The target is the BRCT domain of the Pescadillo homolog from Nematostella vectensis.

Target sequence: RLKNLFSECKVFLSREVPRETLVFMIRSFGGQVSWDVSTAIGATFAETDESITHQIVDRPSQGHQFLSRYYIQPQWVADSINQGKLLPVEEYFP

Starting antibody Fv, with heavy (H:) and light (L:) chains each numbered sequentially: VH: QVQLVQSGAEVKKPGASVKVSCKASGYNFKYLATNWMRQAPGQGLEWMGWIIANWRQAKYADKFQGRVTFTLDTSISTAYMELSRLRSDDTAVYYCARLKGRSLELDYWGQGTLVTVSS VL: DVVMTQSPLSLPVTLGQPASISCRSSQSFDSKYQRDHFHWYLQKPGQSPQLLIYKASKRFSGVPDRFSGSGSGTDFTLKISRVEAEDVGVYYCMQALQEPFTFGQGTKLEIK

Computed backbone of the complex, before any changes:
């Protein structure tokens, strides 16, 4: 019913977040998702991909940061699913 | 409501420095970048760079690298732009503006600060 | 640097008539992500610039529906269906896809 919820999202998972759960949730609702190839097999795009829309983090401060993506906590994904819409990101900034 | 209020006009001699302030209200200043632009009299707009408190980062257009410094005082939601070694061609109106969203539009602008550099 | 080239640079129009402003970019905007980084601003006489159209085609809050934006690739257009006196000013296109962010030279719209 919400299979396209994340269809406009290209999501990169930072190392400390729950990858398996997030991959399942994001892909189940139409999103693209990847991670650093060094942490697990199956990565399909790198952190340097400028078209990434969201990066899931649990803490602030990484190396290079991109203004054209949101750095947000994992709860945004689950809460957006639960409410059936993409929630405002401001509440989920680390 | 979102508002950006800048400091008043300045007159400076060549070789001096100027520091322009930009006080933000109506949003969480820490999380949104403040951009600086300038506009010479009768000319178009020129981007100077941005600063964001959350990342503790500033970025400067190459043209201004080494002469411009952006700083913040988050306790009063204020951004500052300091331009050093002023020349007559630095005479311009300087604007701060909020950078919004992933599409990086400048949705709210300060009223502008005229800086005149003359002998 | 991405060069944004506007035409015309001066645009005298009669009240109530349509107006069209073009902006050509040295960088192509082929994806939705890329086009989302193209914006239009209006600077009315004596005022600071104000956001008019963002993401190439979306009107900012409070902008009348007589303004519309369109385009892709290297060519973008701002249209005003019926020019009113309050529309006088200088119109700027802008790209925020690559730093440094760059503006067009401006198009000065005047009532003739």
């Amino acid at each position: 019913r919400l299979k396209n919820l994340f269809s406009e999202c290209k999501v990169f998972l930072s190392r400390e977040v729950p990858r398996e759960t997030l991959v399942f949730m994001i892909r189940s609702f139409g999103g693209q998702v990847s991670w650093d190839v060094s942490t697990a097999i199956g990565a399909t795009f790198a952190e340097t991909d400028e078209s990434i829309t969201h990066q899931i983090v649990d803490r602030p401060s990484q190396g290079h940061q991109f203004l054209s993506r949101y750095y947000i906590q994992p709860q945004w994904v689950a809460d957006s699913i639960n409410q059936g819409k993409l929630l405002p990101v401001e509440e989920y900034f680390p | 409501q979102v508002q950006l209020v800048q400091s008043g006009a300045e007159v400076k001699k060549p070789g001096a420095s100027v520091k322009v302030s930009c006080k933000a209200s109506g949003y969480n200043f820490k999380y949104l970048a403040t951009n600086w632009m300038r506009q010479a009299p009768g000319q178009g707009l020129e981007w100077m760079g941005w600063i964001i408190a959350n990342w503790r980062q500033a970025k400067y257009a190459d043209k201004f690298q080494g002469r411009v410094t952006f700083t913040l005082d988050t306790s009063i939601s204020t951004a500052y732009m300091e331009l050093s070694r002023l020349r007559s061609d630095d005479t311009a109106v300087y604007y701060c503006a909020r950078l919004k969203g992933r599409s990086l539009e400048l949705d709210y602008w300060g009223q502008g600060t005229l800086v005149t550099v003359s002998s | 640097d991405v060069v944004m080239t506007q035409s015309p640079l001066s645009l005298p129009v009669t009240l109530g008539q349509p107006a069209s402003i073009s902006c050509r970019s040295s960088q192509s905007f082929d994806s939705k992500y890329q086009r989302d980084h193209f914006h239009w601003y209006l600077q009315k006489p004596g005022q600071s610039p104000q956001l008019l159209i963002y993401k190439a085609s979306k009107r900012f809050s409070g902008v009348p529906d007589r303004f519309s934006g369109s385009g892709s690739g290297t060519d973008f257009t701002l249209k005003i269906s019926r020019v009113e006196a309050e529309d006088v000013g200088v119109y700027y296109c802008m790209q925020a896809l690559q730093e440094p962010f760059t503006f067009g030279q401006g198009t000065k719209l005047e009532i003739k």

All structures and effects on binding described here are computational judgments from a structure prediction model, not measurements.

The first variant substitutes I to F at position H:52, and predicted binding is stronger. The isoleucine, in CDR-H2, makes no consistent contact with the target, whereas phenylalanine rests against target L67. The larger ring probably helps bury this hydrophobic loop residue, which H:W50, H:W55 and H:L104 already touch. A hydrogen bond from H:W55 to target Q65 is lost, apparently at an acceptable cost. This variant becomes the parent sequence, against which the next substitution is judged.

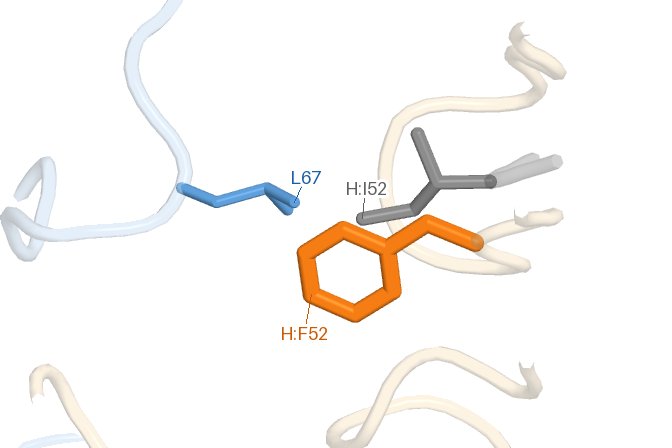
I to F at position H:52 beside target L67, with the old side chain in gray, the new one in orange and the target in blue. The close-ups each come from a single predicted structure, whose polar contacts are dashed; the text goes by what most predictions agree on, which may be fewer bonds.

Substituting Y to I at position L:33 leaves predicted binding about the same. This CDR-L1 tyrosine lies against target E50, S51 and S68 and donates a hydrogen bond to the E50 backbone. Isoleucine touches target S51 and T53 instead, and the hydrogen bonds to target S68 from L:H37 and the H:R102 backbone disappear. These polar contacts may add little net stability, since the same groups can also bond to water. The parent sequence keeps its tyrosine.

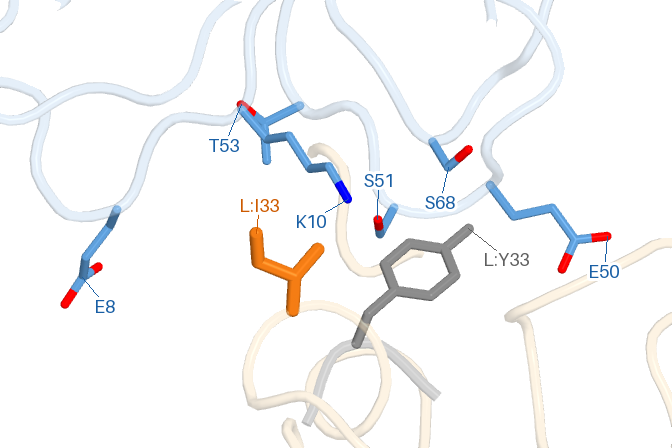
Y to I at position L:33, with target residues including E50, S51, T53 and S68.

N to D at position H:54 is disfavored by the calculation. The CDR-H2 asparagine only grazes target F93, and the aspartate makes a similarly marginal contact with target S61. Elsewhere, H:Y31 loses its contact with target E90. Because the two side chains are nearly the same size, one plausible explanation is that the added negative charge is unwelcome near the acidic stretch of the target around E90. The asparagine stays.

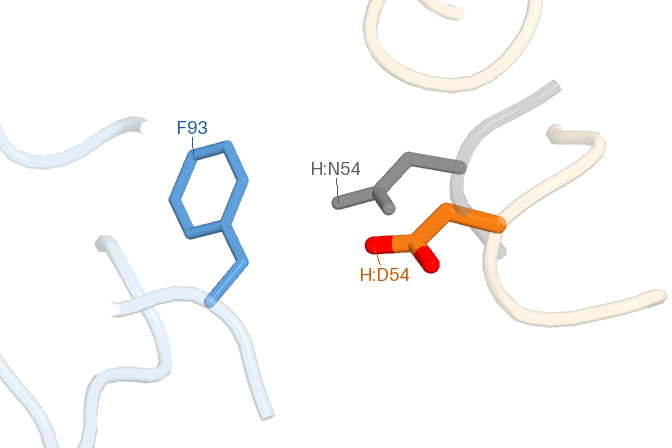
N to D at position H:54, shown with target F93.

A to P at position H:33 is predicted to boost binding. Alanine at this CDR-H1 site has no persistent contact with the target, and proline just brushes target L67. So small a contact hardly explains the gain. Proline restricts its own backbone, however, and may help hold the loop in a shape suited to binding. H:P33 joins H:F52 in the parent sequence.

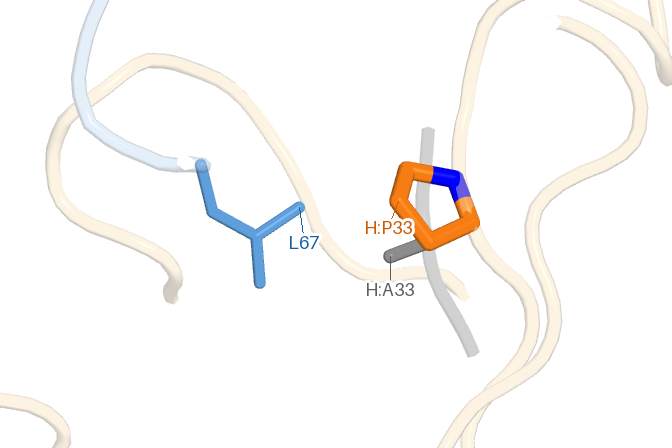
A to P at position H:33, shown with target L67.

With W to Q at position H:55, predicted binding is much weaker. The CDR-H2 tryptophan spreads across target Q65, F66, L67 and Y71, spanning a loop and a strand residue. With glutamine in its place, the model cannot position the antibody with confidence, so there are no new contacts to interpret. A flexible polar amide presumably cannot replace a broad ring on this largely hydrophobic surface, and the substitution is set aside.

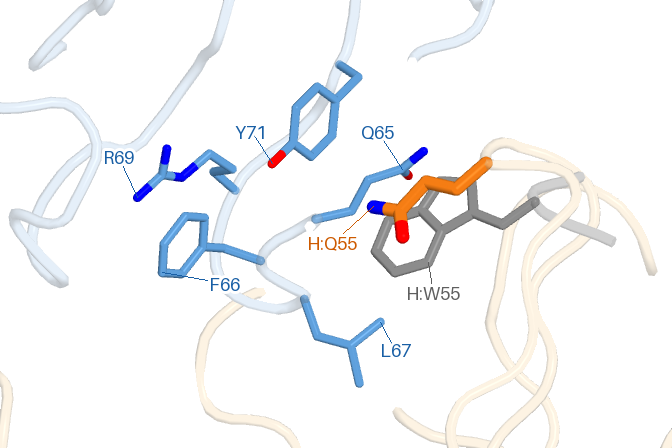
W to Q at position H:55, with target Q65, F66, L67, R69 and Y71.

The calculation strongly disfavors R to E at position H:102. In the parent sequence, this CDR-H3 arginine runs along target T53, S68, R69 and Y70, while its backbone forms a hydrogen bond to S68. The glutamate variant yields no reliable arrangement of the complex. Glutamate is shorter and oppositely charged, and this variant alone cannot separate the effect of reach from that of charge. Arginine is retained.

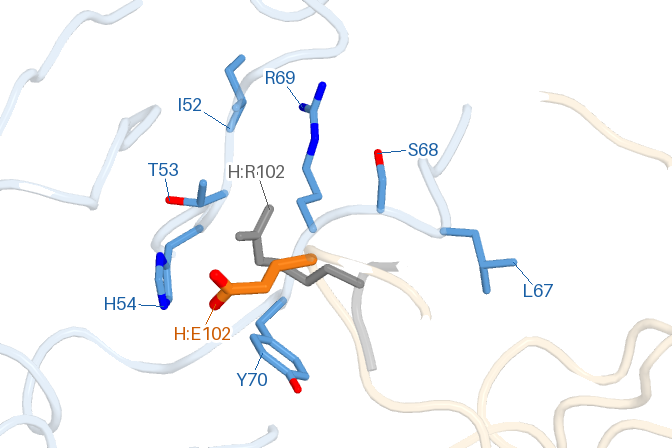
R to E at position H:102, with target residues including T53, S68, R69 and Y70.

W to S at position H:55 is predicted to diminish binding sharply. As with glutamine, the placement of the antibody becomes uncertain. Serine has almost no nonpolar surface to offer target Q65, F66, L67 and Y71, so the result supports the inference that this site depends on the area covered by the indole ring. The parent sequence is unchanged.

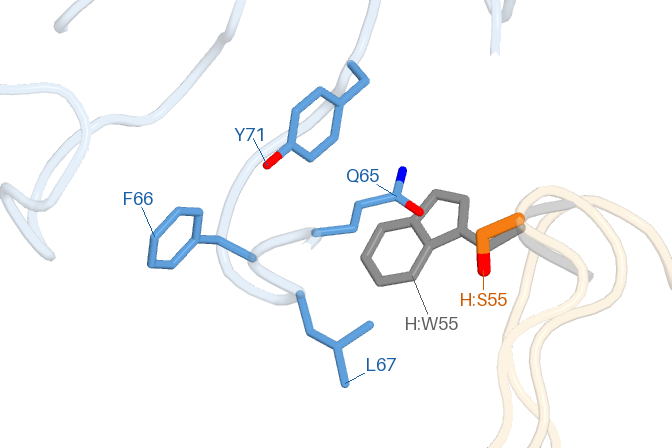
W to S at position H:55, with target Q65, F66, L67 and Y71.

For R to Y at position H:102, predicted binding is far weaker. No trustworthy model of the complex emerges to show what replaces the arginine contacts with target T53, S68, R69 and Y70. Tyrosine is large and uncharged, which suggests that bulk is insufficient and that negative charge need not be the whole problem with glutamate. The site may require a flexible chain, a positive charge or both. The variant is dropped.

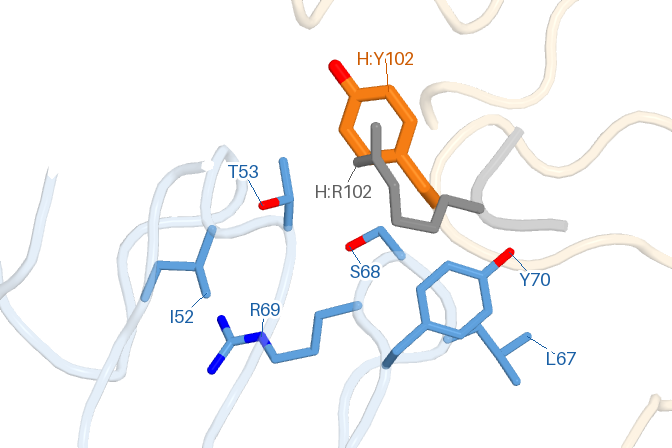
R to Y at position H:102, with target I52, T53, L67, S68, R69 and Y70.

The substitution G to L at position H:101 is favored by the calculation. Glycine, in CDR-H3, scarcely reaches target L67 and Y70, while leucine packs against both and probably fills a hydrophobic space that was left open.

The neighboring H:R102 adjusts as well. It gives up its packing on target S68 and the hydrogen bond from its backbone to that residue. Its backbone now pairs with the backbone of target L67, and its side chain bonds to the backbone of target S68. L:H37 also loses its hydrogen bond to target S68. The gain may therefore reflect both added burial and a reseated loop. H:L101 is carried into the parent sequence.

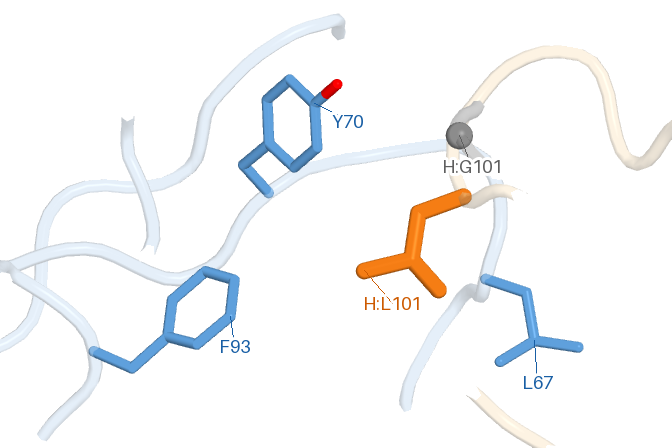
G to L at position H:101, with target L67, Y70 and F93.

L to I at position H:101 makes predicted binding much weaker. Both isomers contact target L67 and Y70, so the contacts do not account for the difference. Isoleucine branches closer to the backbone and might strain a loop that accommodates glycine or leucine. Equal size and similar hydrophobicity do not guarantee an equivalent fit, and leucine remains.

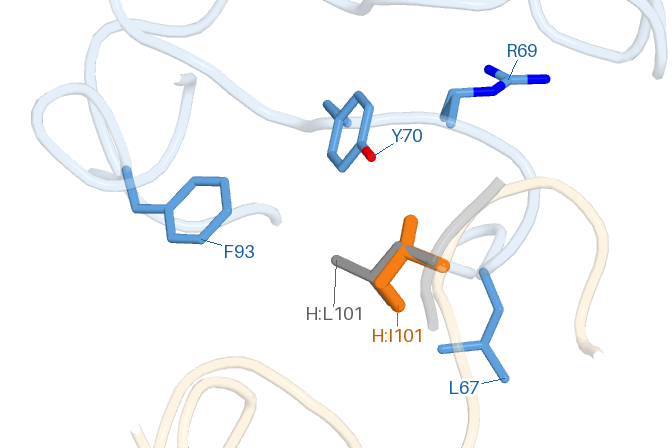
L to I at position H:101, with target L67, R69, Y70 and F93.

The calculation is essentially indifferent to Y to F at position L:33. Phenylalanine preserves the ring contacts with target E50, S51 and S68 but lacks the hydroxyl that bonds to the E50 backbone. Together with the isoleucine variant, this suggests that the hydrogen bond is dispensable and that the site accepts several sizable side chains. With no predicted advantage to the substitution, the parent sequence keeps L:Y33.

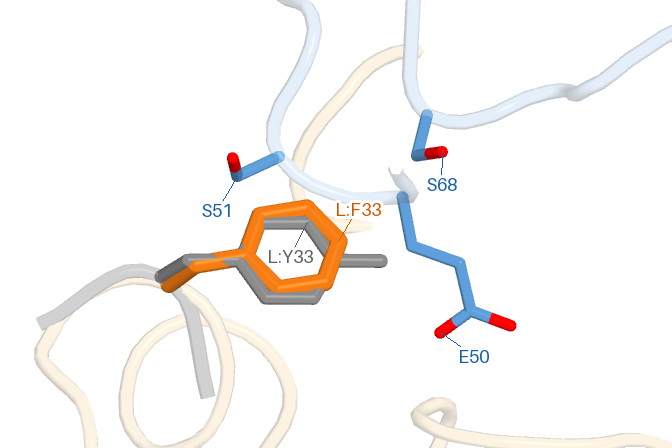
Y to F at position L:33, with target E50, S51 and S68.

P to I at position H:33 is predicted to diminish binding. Isoleucine, like proline, makes only glancing contact with target L67, and a new contact between H:L101 and target F93 does not rescue the variant. That proline is preferred over both a smaller and a larger nonpolar residue points toward backbone shape as its contribution. Proline is kept.

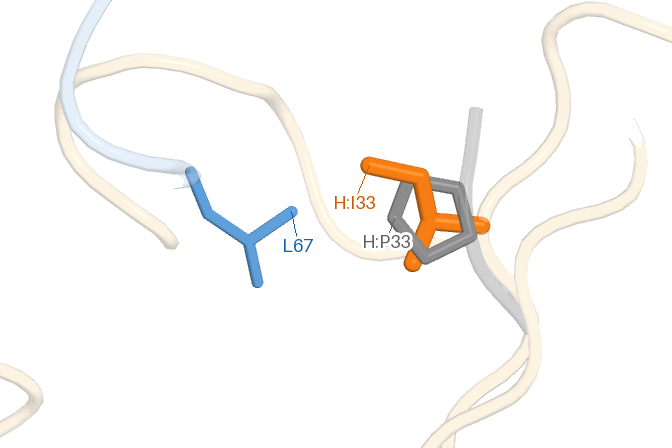
P to I at position H:33, shown with target L67.

After R to K at position H:102, predicted binding is weaker. Lysine maintains the backbone pairing with target L67 and the packing against target T53 and Y70. It also touches target S68, but it loses both the contact with target R69 and the side-chain hydrogen bond to the S68 backbone. The penalty is milder than those of glutamate and tyrosine in an earlier parent sequence. A long, positively charged side chain thus seems to meet part of the requirement, with the guanidinium group of arginine supplying the rest. H:R102 stays.

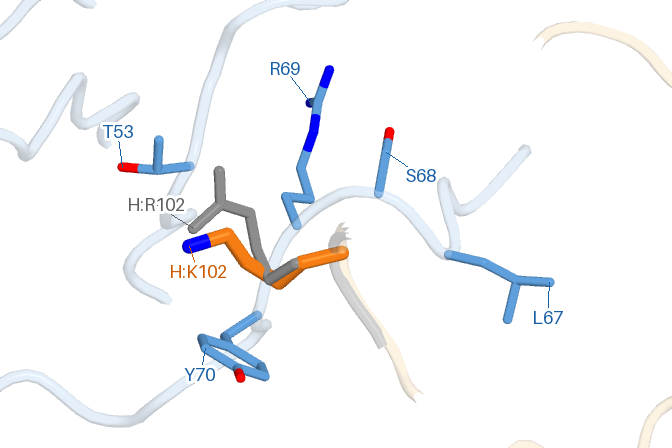
R to K at position H:102, with target T53, L67, S68, R69 and Y70.

W to L at position H:55 is heavily disfavored by the calculation. Leucine holds on to target Q65 but does not reach F66, L67 or Y71. Closer packing of H:P33 against target L67 and a new hydrogen bond from L:Y33 to target S68 fail to compensate. Hydrophobicity alone appears inadequate here, since leucine, glutamine and serine all lack the wide, flat face of tryptophan and all fare poorly. The parent sequence retains H:W55.

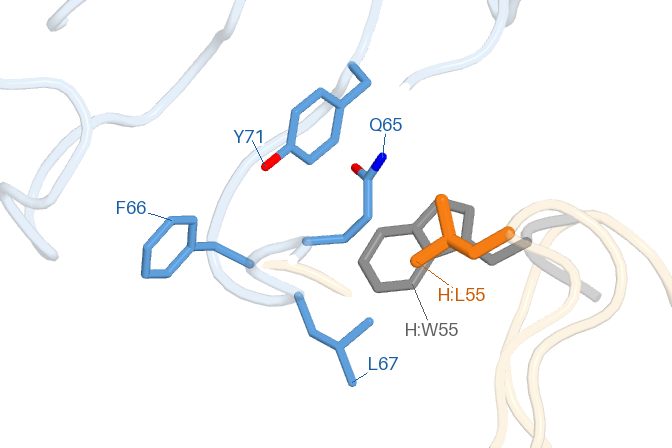
W to L at position H:55, with target Q65, F66, L67 and Y71.

L to F at position H:104 is predicted to diminish binding greatly. The CDR-H3 leucine sits against target L67. Phenylalanine touches both target L67 and S68, but the antibody shifts on the target and H:Y31 loses its contact with target E90. The ring is probably too bulky for this space, gaining a local contact at the expense of the overall fit. The substitution is not adopted.

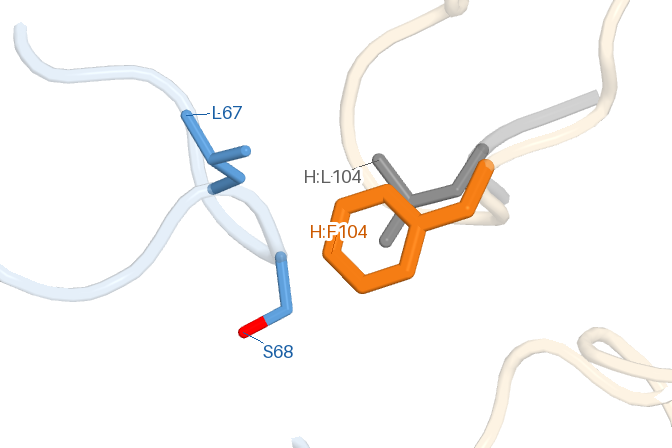
L to F at position H:104, with target L67 and S68.

The best design of the series combines A to P at position H:33, I to F at position H:52 and G to L at position H:101, with the light chain unchanged. Its predicted binding is far stronger than that of the starting Fv, and its interface is modelled with confidence.

Final sequence: VH: QVQLVQSGAEVKKPGASVKVSCKASGYNFKYLPTNWMRQAPGQGLEWMGWIFANWRQAKYADKFQGRVTFTLDTSISTAYMELSRLRSDDTAVYYCARLKLRSLELDYWGQGTLVTVSS VL: DVVMTQSPLSLPVTLGQPASISCRSSQSFDSKYQRDHFHWYLQKPGQSPQLLIYKASKRFSGVPDRFSGSGSGTDFTLKISRVEAEDVGVYYCMQALQEPFTFGQGTKLEIK

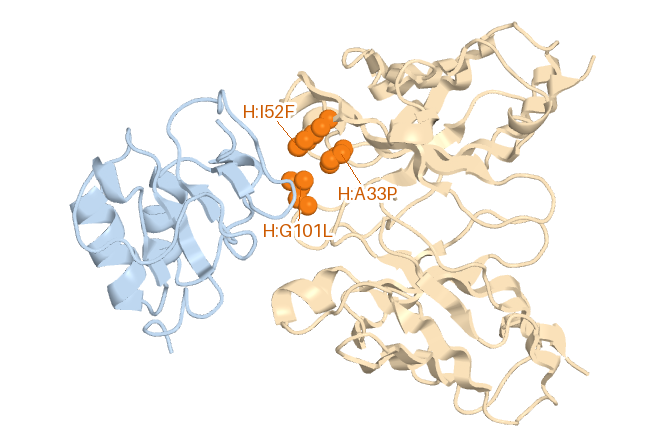
The whole final complex, with the target in pale blue, the binder in pale orange and the side chains that differ from the start as orange spheres.

Against this target, the predictions favor a close-fitting hydrophobic enclosure around target L67, built from the aromatic rings of H:W50, H:F52 and H:W55 and the aliphatic chains of H:L101 and H:L104. Position H:55 calls for the breadth of tryptophan, which also covers target Q65, F66 and Y71. Position H:102 prefers arginine, which lies along target T53, R69 and Y70 and forms hydrogen bonds with the target backbone at L67 and S68. Proline is favored at H:33, possibly for loop shape. H:Y31 extends the interface to target E90 and F93, while L:33 accepts tyrosine, phenylalanine or isoleucine about equally.

The calculations argue against smaller side chains at H:55, aspartate at H:54, isoleucine at H:33, and glutamate, tyrosine or even lysine at H:102. They also warn against treating hydrophobic residues as interchangeable around target L67, where isoleucine at H:101 and phenylalanine at H:104 each carry a large predicted cost.